# Designing a minibinder against a YtkA-like domain

The target was a YtkA-like domain-containing protein from Gammaproteobacteria.

Target sequence: MHRAYLLILLILSQEALATKALSVTYSSSIEPIAINVMHEWVLTIQSIDGNPITHADIVVEGGMPEHNHGLPTVPKVTKNLGNGRYLLQGIRFHMSGFWEMKITVKIEGDEHVVMFPLEL

Starting minibinder: QRRDEEEFRALFQRGRRLLRALYRRLRRRARRRGQRLRAQIYFTLSRNKKTGQYQYRLYINYYYYYAAAQ

Computed backbone of the complex, before any changes:
């Protein structure tokens, strides 16, 4: 098994009283993600310093931009698991192709829109 | 206020295009080399509602590997 690491990273942030950056990652209950399998994700939300964000309001929307439609389900965060982790249930991708998962995180008057691409 | 929402949406759309182009390029390379891709690639567009300031961050962490022989 061979691994190749490639380049980091470009952070372009606008100056001044900027909003603190967030780290948002997910872990899927199924791997690989399969078409037409109802499953869930665990979202991990932290400050860039690694501190967990435990009081976030989270809204999730998914869709296929090239097909102009959303998910066949309505995924929702159903549990705050603590330590910056949130259970996102109700995910089912019904078509192969390019998907976008848009996650809006609201924290104390700040809004963060996170976008994860998926090719399935 | 309406202008601010339009700017936020425009920045989001720009980020979507960049992210999709990058993701597809990485996957294409993996296919050409018979490799698999493990990637954590996403962007965050943040807004402070009080000041209206924006912050855009693109997170890129990936590697290629060969599937183990079965």
């Amino acid at each position: 098994m061979h691994r190749a690491y490639l380049l980091i990273l470009l952070i372009l942030s606008q100056e001044a009283l900027a909003t603190k950056a967030l780290s948002v990652t997910y872990s899927s209950s199924i791997e690989p993600i399969a078409i037409n399998v109802m499953h869930e994700w665990v979202l991990t939300i932290q400050s860039i310093d690694g501190n967990p964000i435990t009081h976030a309001d989270i809204v999730v929307e998914g869709g296929m931009p090239e097909h102009n439609h959303g998910l066949p389900t309505v995924p929702k965060v159903t549990k705050n698991l603590g330590n910056g982790r949130y259970l996102l249930q109700g995910i089912r991708f019904h078509m192969s192709g390019f998907w976008e998962m848009k996650i809006t995180v609201k924290i104390e008057g700040d809004e963060h829109v996170v976008m994860f691409p998926l090719e399935l | 206020q309406r202008r601010d929402e339009e700017e936020f949406r425009a920045l989001f759309q720009r980020g979507r295009r960049l992210l999709r182009a990058l993701y597809r390029r990485l996957r294409r390379r993996a296919r050409r080399r018979g490799q698999r891709l493990r990637a954590q690639i996403y962007f965050t567009l943040s807004r402070n509602k009080k000041t209206g300031q924006y912050q855009y961050r693109l997170y890129i962490n990936y590697y290629y590997y060969y599937a183990a022989a079965q």

All structures and changes in binding described here were predicted, not measured.

1. The first candidate carried Q53E, in the binder's third strand, where Gln53 grazed target Thr19. Judged against the parent (the best design so far), its predicted hold was about the same, and the parent was kept. Glu53 made no steady contact, suggesting that this position contributed little.

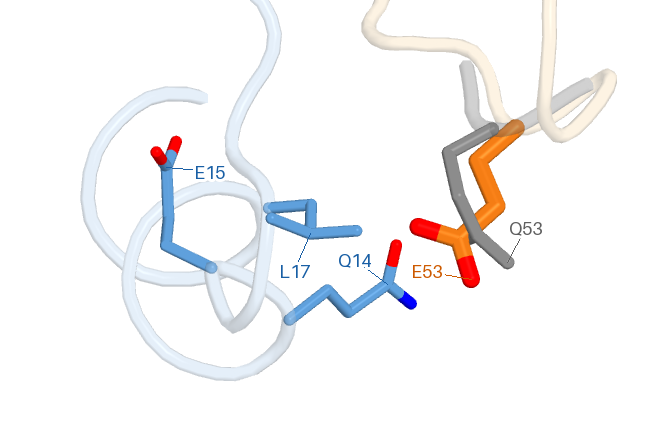
Q53E near target Gln14, Glu15 and Leu17, with the old side chain gray, the new one orange and target residues blue. These views use one predicted model apiece and draw its polar contacts as dashes; the text counts only contacts that most of the models share.

2. R27V replaced a helix arginine lying against target Glu119, and Y59N a third-strand tyrosine hydrogen-bonded to the backbone of target Leu22. This candidate outperformed the parent in prediction and replaced it. Val27 still met Glu119, Asn59 made no steady contact, and binder Tyr23 gained a hydrogen bond to the Glu119 backbone. That bond may have helped, but neither substitution was tested alone.

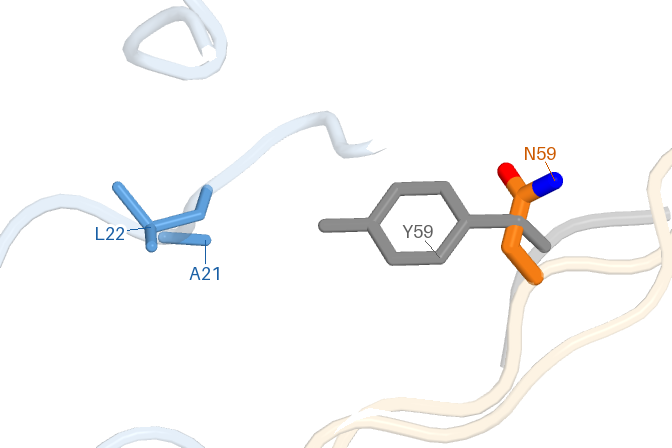
Y59N beside target Ala21 and Leu22.

3. L45E and N48L altered the second strand, where Leu45 paired backbones with target Val113 and Asn48 brushed target Ala18, Thr19 and Asp110. Predicted binding was greatly diminished, and both were dropped. The candidate could not be placed reliably on the target. A charge near hydrophobic Val113 may have been costly, though N48L could also have contributed.

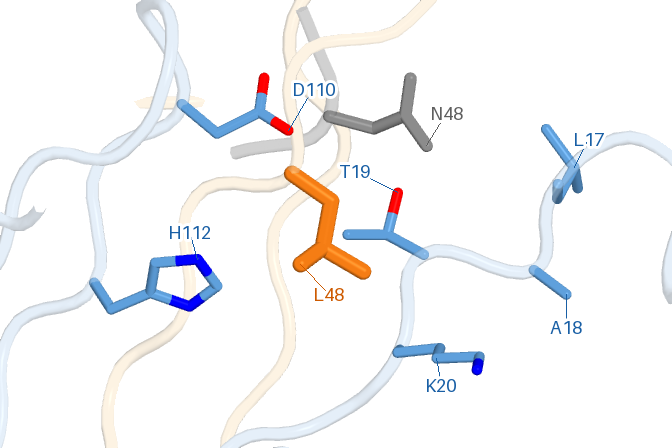
N48L overlaid on the parent's pose, near target Ala18, Thr19, Asp110 and His112.

4. In the helix, F12Y changed a ring resting on target Lys102, Val113 and Met115, and L19Y a leucine against target Met115 and Pro117. The pair brought a predicted decline and was discarded. Tyr19 added a hydrogen bond to target Glu100, but Tyr12 lost Lys102 and binder Thr44 lost target Val114. The extra bulk and polarity perhaps fitted this largely nonpolar patch poorly.

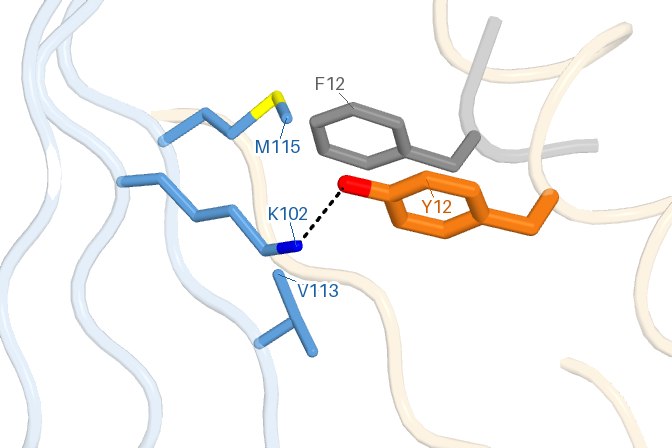
F12Y with target Lys102, Val113 and Met115.

5. A39S added a hydroxyl in the first strand, where Ala39 had no steady target contact. The modelled hold was firmer, and this candidate became the parent. Ser39 made no steady contact either, so the contacts left the gain unexplained.

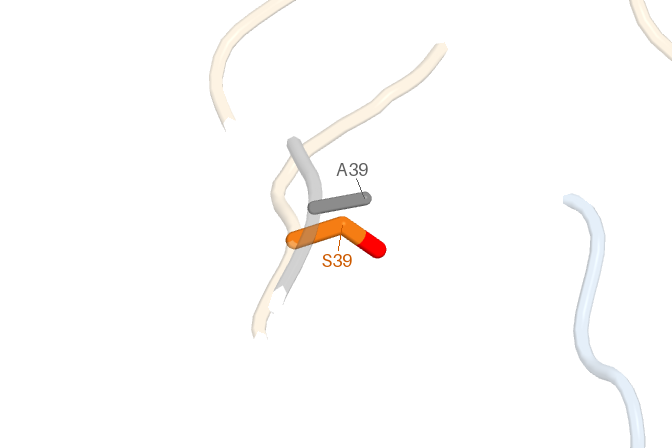
A39S, with no target residue close enough to draw.

6. I41S changed a loop residue that lightly touched target Met115, Phe116 and Pro117. The candidate fell far short of the parent in prediction and was set aside. The binder shifted: Ser41 met Phe116, and binder Tyr42 gained hydrogen bonds to target Glu100 and Met115, but binder Phe8 and Phe12 both left target Val113. Despite its light contacts, the hydrophobic isoleucine probably helped set the pose.

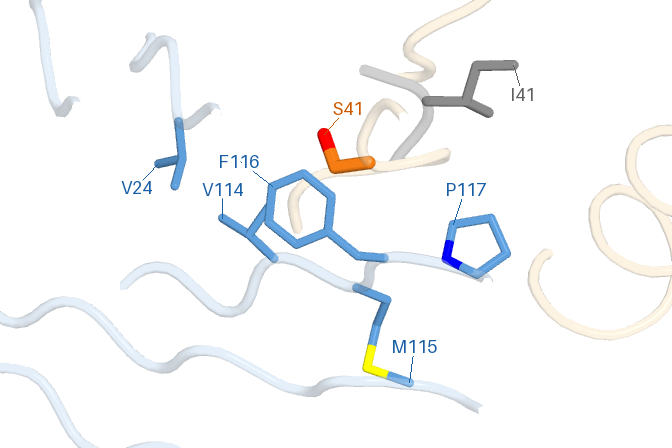
I41S near target Met115, Phe116 and Pro117, with the parent overlaid on the candidate's pose.

7. Y54F and R57K lay in the third strand, where Tyr54 skimmed target Leu17, and Arg57 target Ala21, Leu22 and Ile48. Computed binding was essentially unaffected, and the parent stayed. Phe54 had no steady contact, while Lys57 still brushed Leu22 and Ile48. These conservative changes apparently disturbed little of importance.

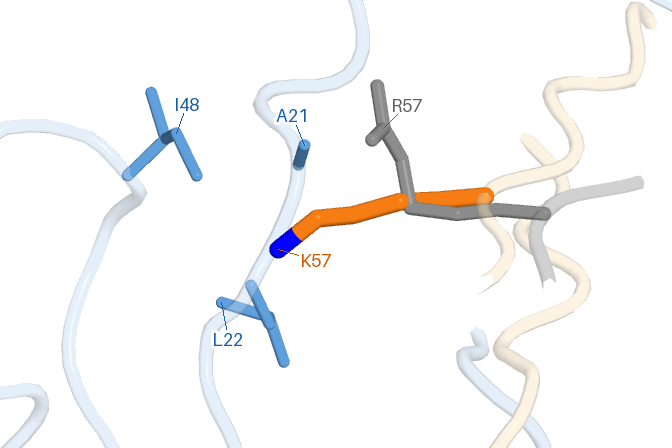
R57K with target Ala21, Leu22 and Ile48.

8. L19Q made the helix leucine on target Met115 and Pro117 polar. With it came R47K, at a second-strand arginine holding target Glu111 by both a backbone hydrogen bond and a salt bridge. Predicted binding declined, and neither was kept. Gln19 lost Met115, and Lys47 retained only the backbone bond. Either loss could have mattered; lysine preserved the charge but has a shorter reach than arginine.

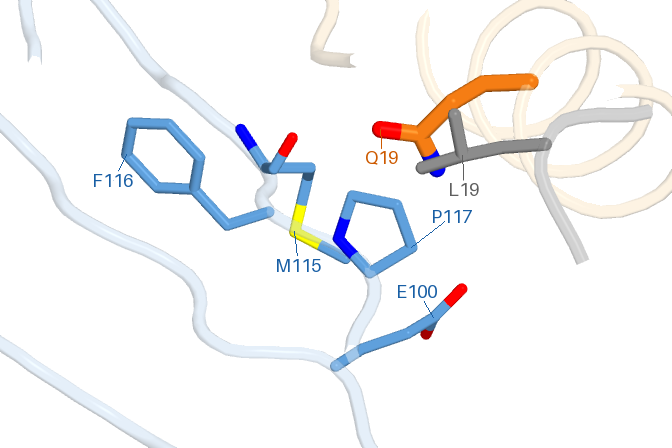
L19Q with target Glu100, Met115 and Pro117.

9. Y23F removed the hydroxyl from a helix tyrosine that lay against target Phe98, Pro117, Leu118 and Glu119 and hydrogen-bonded to the Glu119 backbone. The predicted hold was neither clearly firmer nor looser, so Tyr23 remained. Phe23 kept the packing without the bond. The ring thus seemed to matter more than the hydroxyl, casting doubt on that bond as the source of candidate 2's gain.

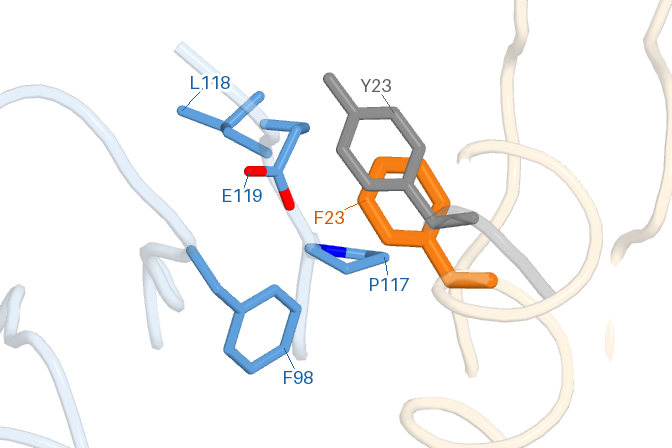
Y23F with target Phe98, Pro117, Leu118 and Glu119.

10. F43M and T44V changed neighbors in the second strand. Phe43 made backbone and packing contacts with target Met115, and Thr44 rested on target Val114. The candidate was predicted to outperform the parent and took its place. Both new residues kept those contacts, and binder Arg31 reached target Glu119. Flexible methionine or the less polar valine may have fitted better, but their effects were not separated.

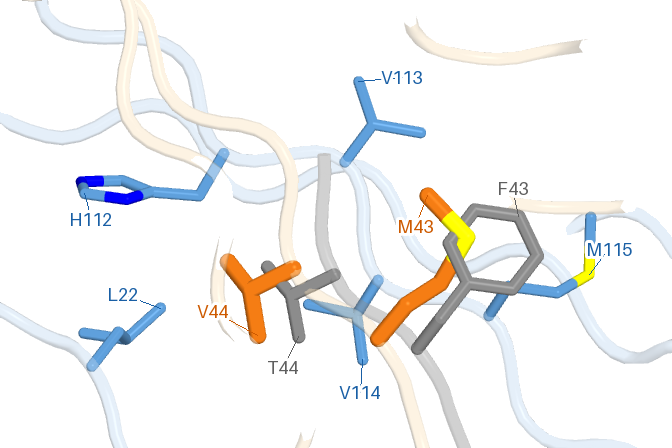
F43M and T44V along target His112, Val113, Val114 and Met115.

11. I41S was examined on this new parent, where Ile41 still grazed target Met115, Phe116 and Pro117. It sharply diminished predicted binding and was rejected. Ser41 met Phe116 and the pose moved again, with binder Phe8 losing target Val113 and binder Phe12 losing both Val113 and Met115. The repeat supported a positioning role for Ile41.

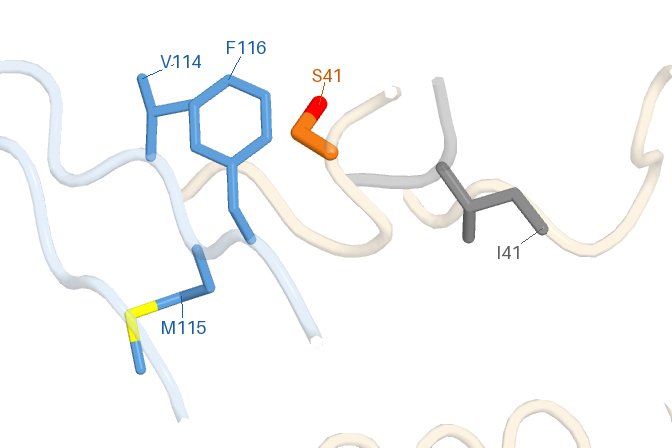
I41S with target Val114, Met115 and Phe116.

12. V44D put a negative charge in the second strand, where Val44 lay against target Val114. The result was a predicted improvement, and it was carried forward. Asp44 kept Val114 and also touched and hydrogen-bonded to target His112, while binder Ser46 lost its own bond to that histidine. Binder Gln40 gained a hydrogen bond to the backbone of target Tyr26, and binder Ile41 settled onto target Pro117. A short carboxylate plausibly made a good partner for the histidine ring.

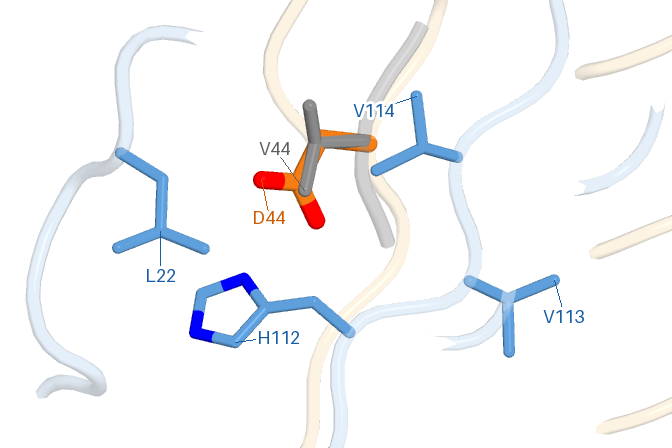
V44D with target Leu22, His112 and Val114.

13. R24I replaced a helix arginine that formed a salt bridge with target Glu66. The computed hold was much like the parent's, and Arg24 was retained. Ile24 lay against target Phe98 instead, and binder Gln40 touched target Thr25. Either the bridge was worth little or the new packing made up for it.

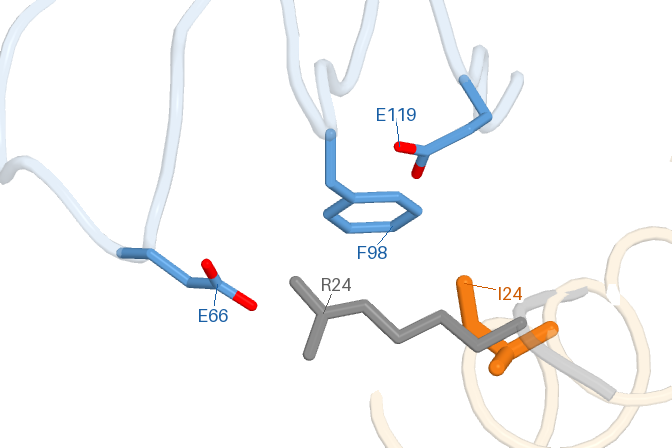
R24I with target Glu66, Phe98 and Glu119.

14. Y23W enlarged the helix ring lying on target Phe98 and Pro117 through Glu119. S46L replaced a second-strand serine that hydrogen-bonded to target Thr19 and touched target His112. In prediction the candidate badly underperformed the parent, and it was discarded. No dependable binding arrangement emerged. Either larger side chain might have crowded the interface, and leucine could not supply the serine's side-chain hydrogen bond.

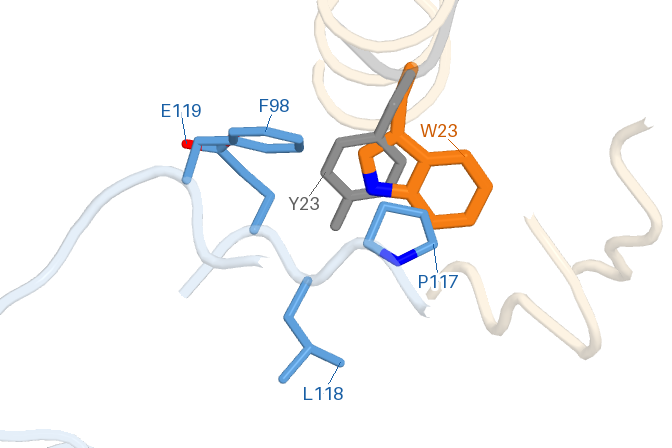
Y23W with target Phe98, Pro117, Leu118 and Glu119.

15. L45A shortened the second-strand leucine whose backbone paired with target Val113. Modelled binding was greatly diminished, so Leu45 stayed. The backbone bond survived, but binder Leu19 lost target Met115 and binder Ile41 lost target Pro117, and new contacts from binder Arg24 did not compensate. Consistent with candidate 3, the leucine's hydrophobic bulk probably supported the binder's own packing, holding helix and strand in place.

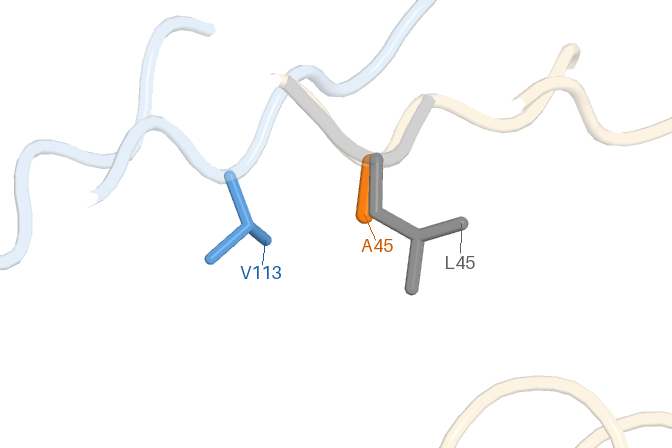
L45A opposite target Val113.

16. K49L changed a loop lysine that touched target Gly109 and hydrogen-bonded to it backbone to backbone. It produced no real shift in predicted binding and was not adopted. Leu49 kept these contacts and added target Asp110 and Glu111. The backbone bond was probably what counted, since leucine offers acidic side chains little.

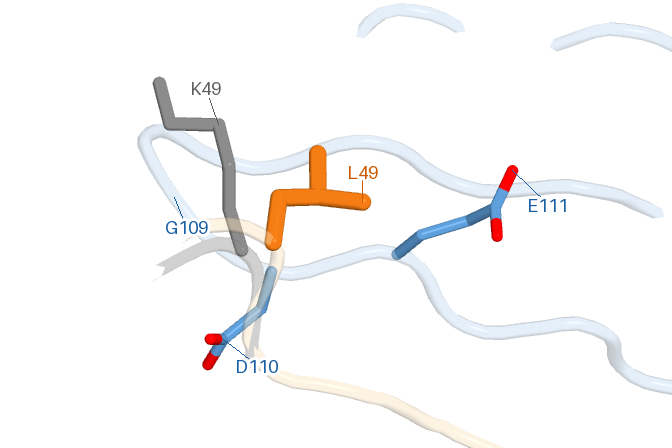
K49L with target Gly109, Asp110 and Glu111.

17. L19Y, at the helix leucine on target Met115 and Pro117, was combined with R38K, at a first-strand arginine salt-bridged to target Glu31. The predicted hold was far looser, and the parent stood. Lys38 kept the bridge and Tyr19 added a hydrogen bond to target Glu100, but binder Phe12 lost target Lys102 and binder Ile41 lost Pro117. The resemblance to candidate 4 suggested that tyrosine disturbed neighboring packing, although L19Y was never tested alone.

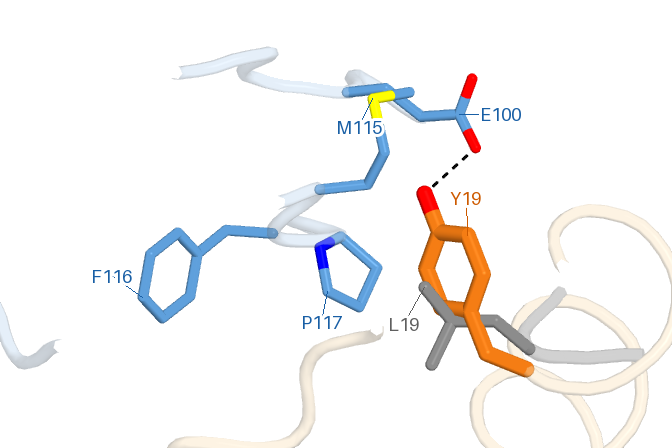
L19Y with target Glu100, Met115 and Pro117.

18. K50R changed a loop lysine that only grazed target Gly109. The candidate was predicted to perform like the parent, which was kept. Arg50 made the same faint contact, as might be expected from exchanging positive side chains at the interface's margin.

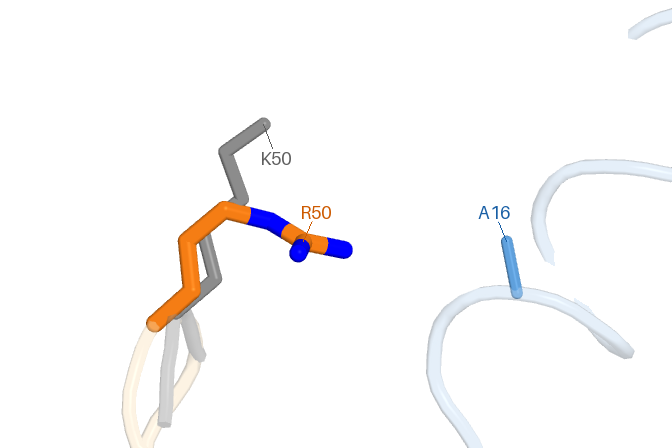
K50R near target Ala16.

The best design was candidate 12, which differed from the start by R27V, A39S, F43M, T44D and Y59N. It was predicted to bind far better than the start, with a confidently modelled interface.

Final minibinder: QRRDEEEFRALFQRGRRLLRALYRRLVRRARRRGQRLRSQIYMDLSRNKKTGQYQYRLNINYYYYYAAAQ

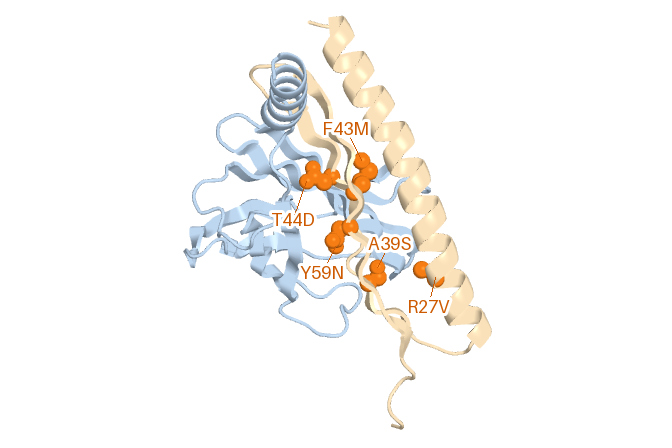
The final complex, with the target pale blue, the binder pale orange and side chains that differ from the start as orange spheres.

The predictions favored a binder that paired its second strand and following loop with the target, through backbone bonds from binder positions 43, 45, 47 and 49 to target Met115, Val113, Glu111 and Gly109. Along that strand, the best design placed Tyr42 on target Val114 and Phe116, Met43 on Met115, the short acid Asp44 at His112, the small polar Ser46 at Thr19, and Arg47 at Glu111. Its helix covered the target's nonpolar patch with Phe8, Phe12, Leu19 and a tyrosine at position 23, where phenylalanine also served, while Arg16 and Arg20 met target Glu100.

The clearest predicted needs were the bulky hydrophobic residues Ile41 and Leu45, where single substitutions to smaller side chains were very costly. The predictions also argued against tyrosine or glutamine at binder position 19, glutamate at 45, and enlarging 23 and 46 together, though this evidence came only from paired substitutions. Binder positions 24, 49, 50, 53, 54 and 57 tolerated the changes tried, and extra contacts at the margin brought no predicted gain.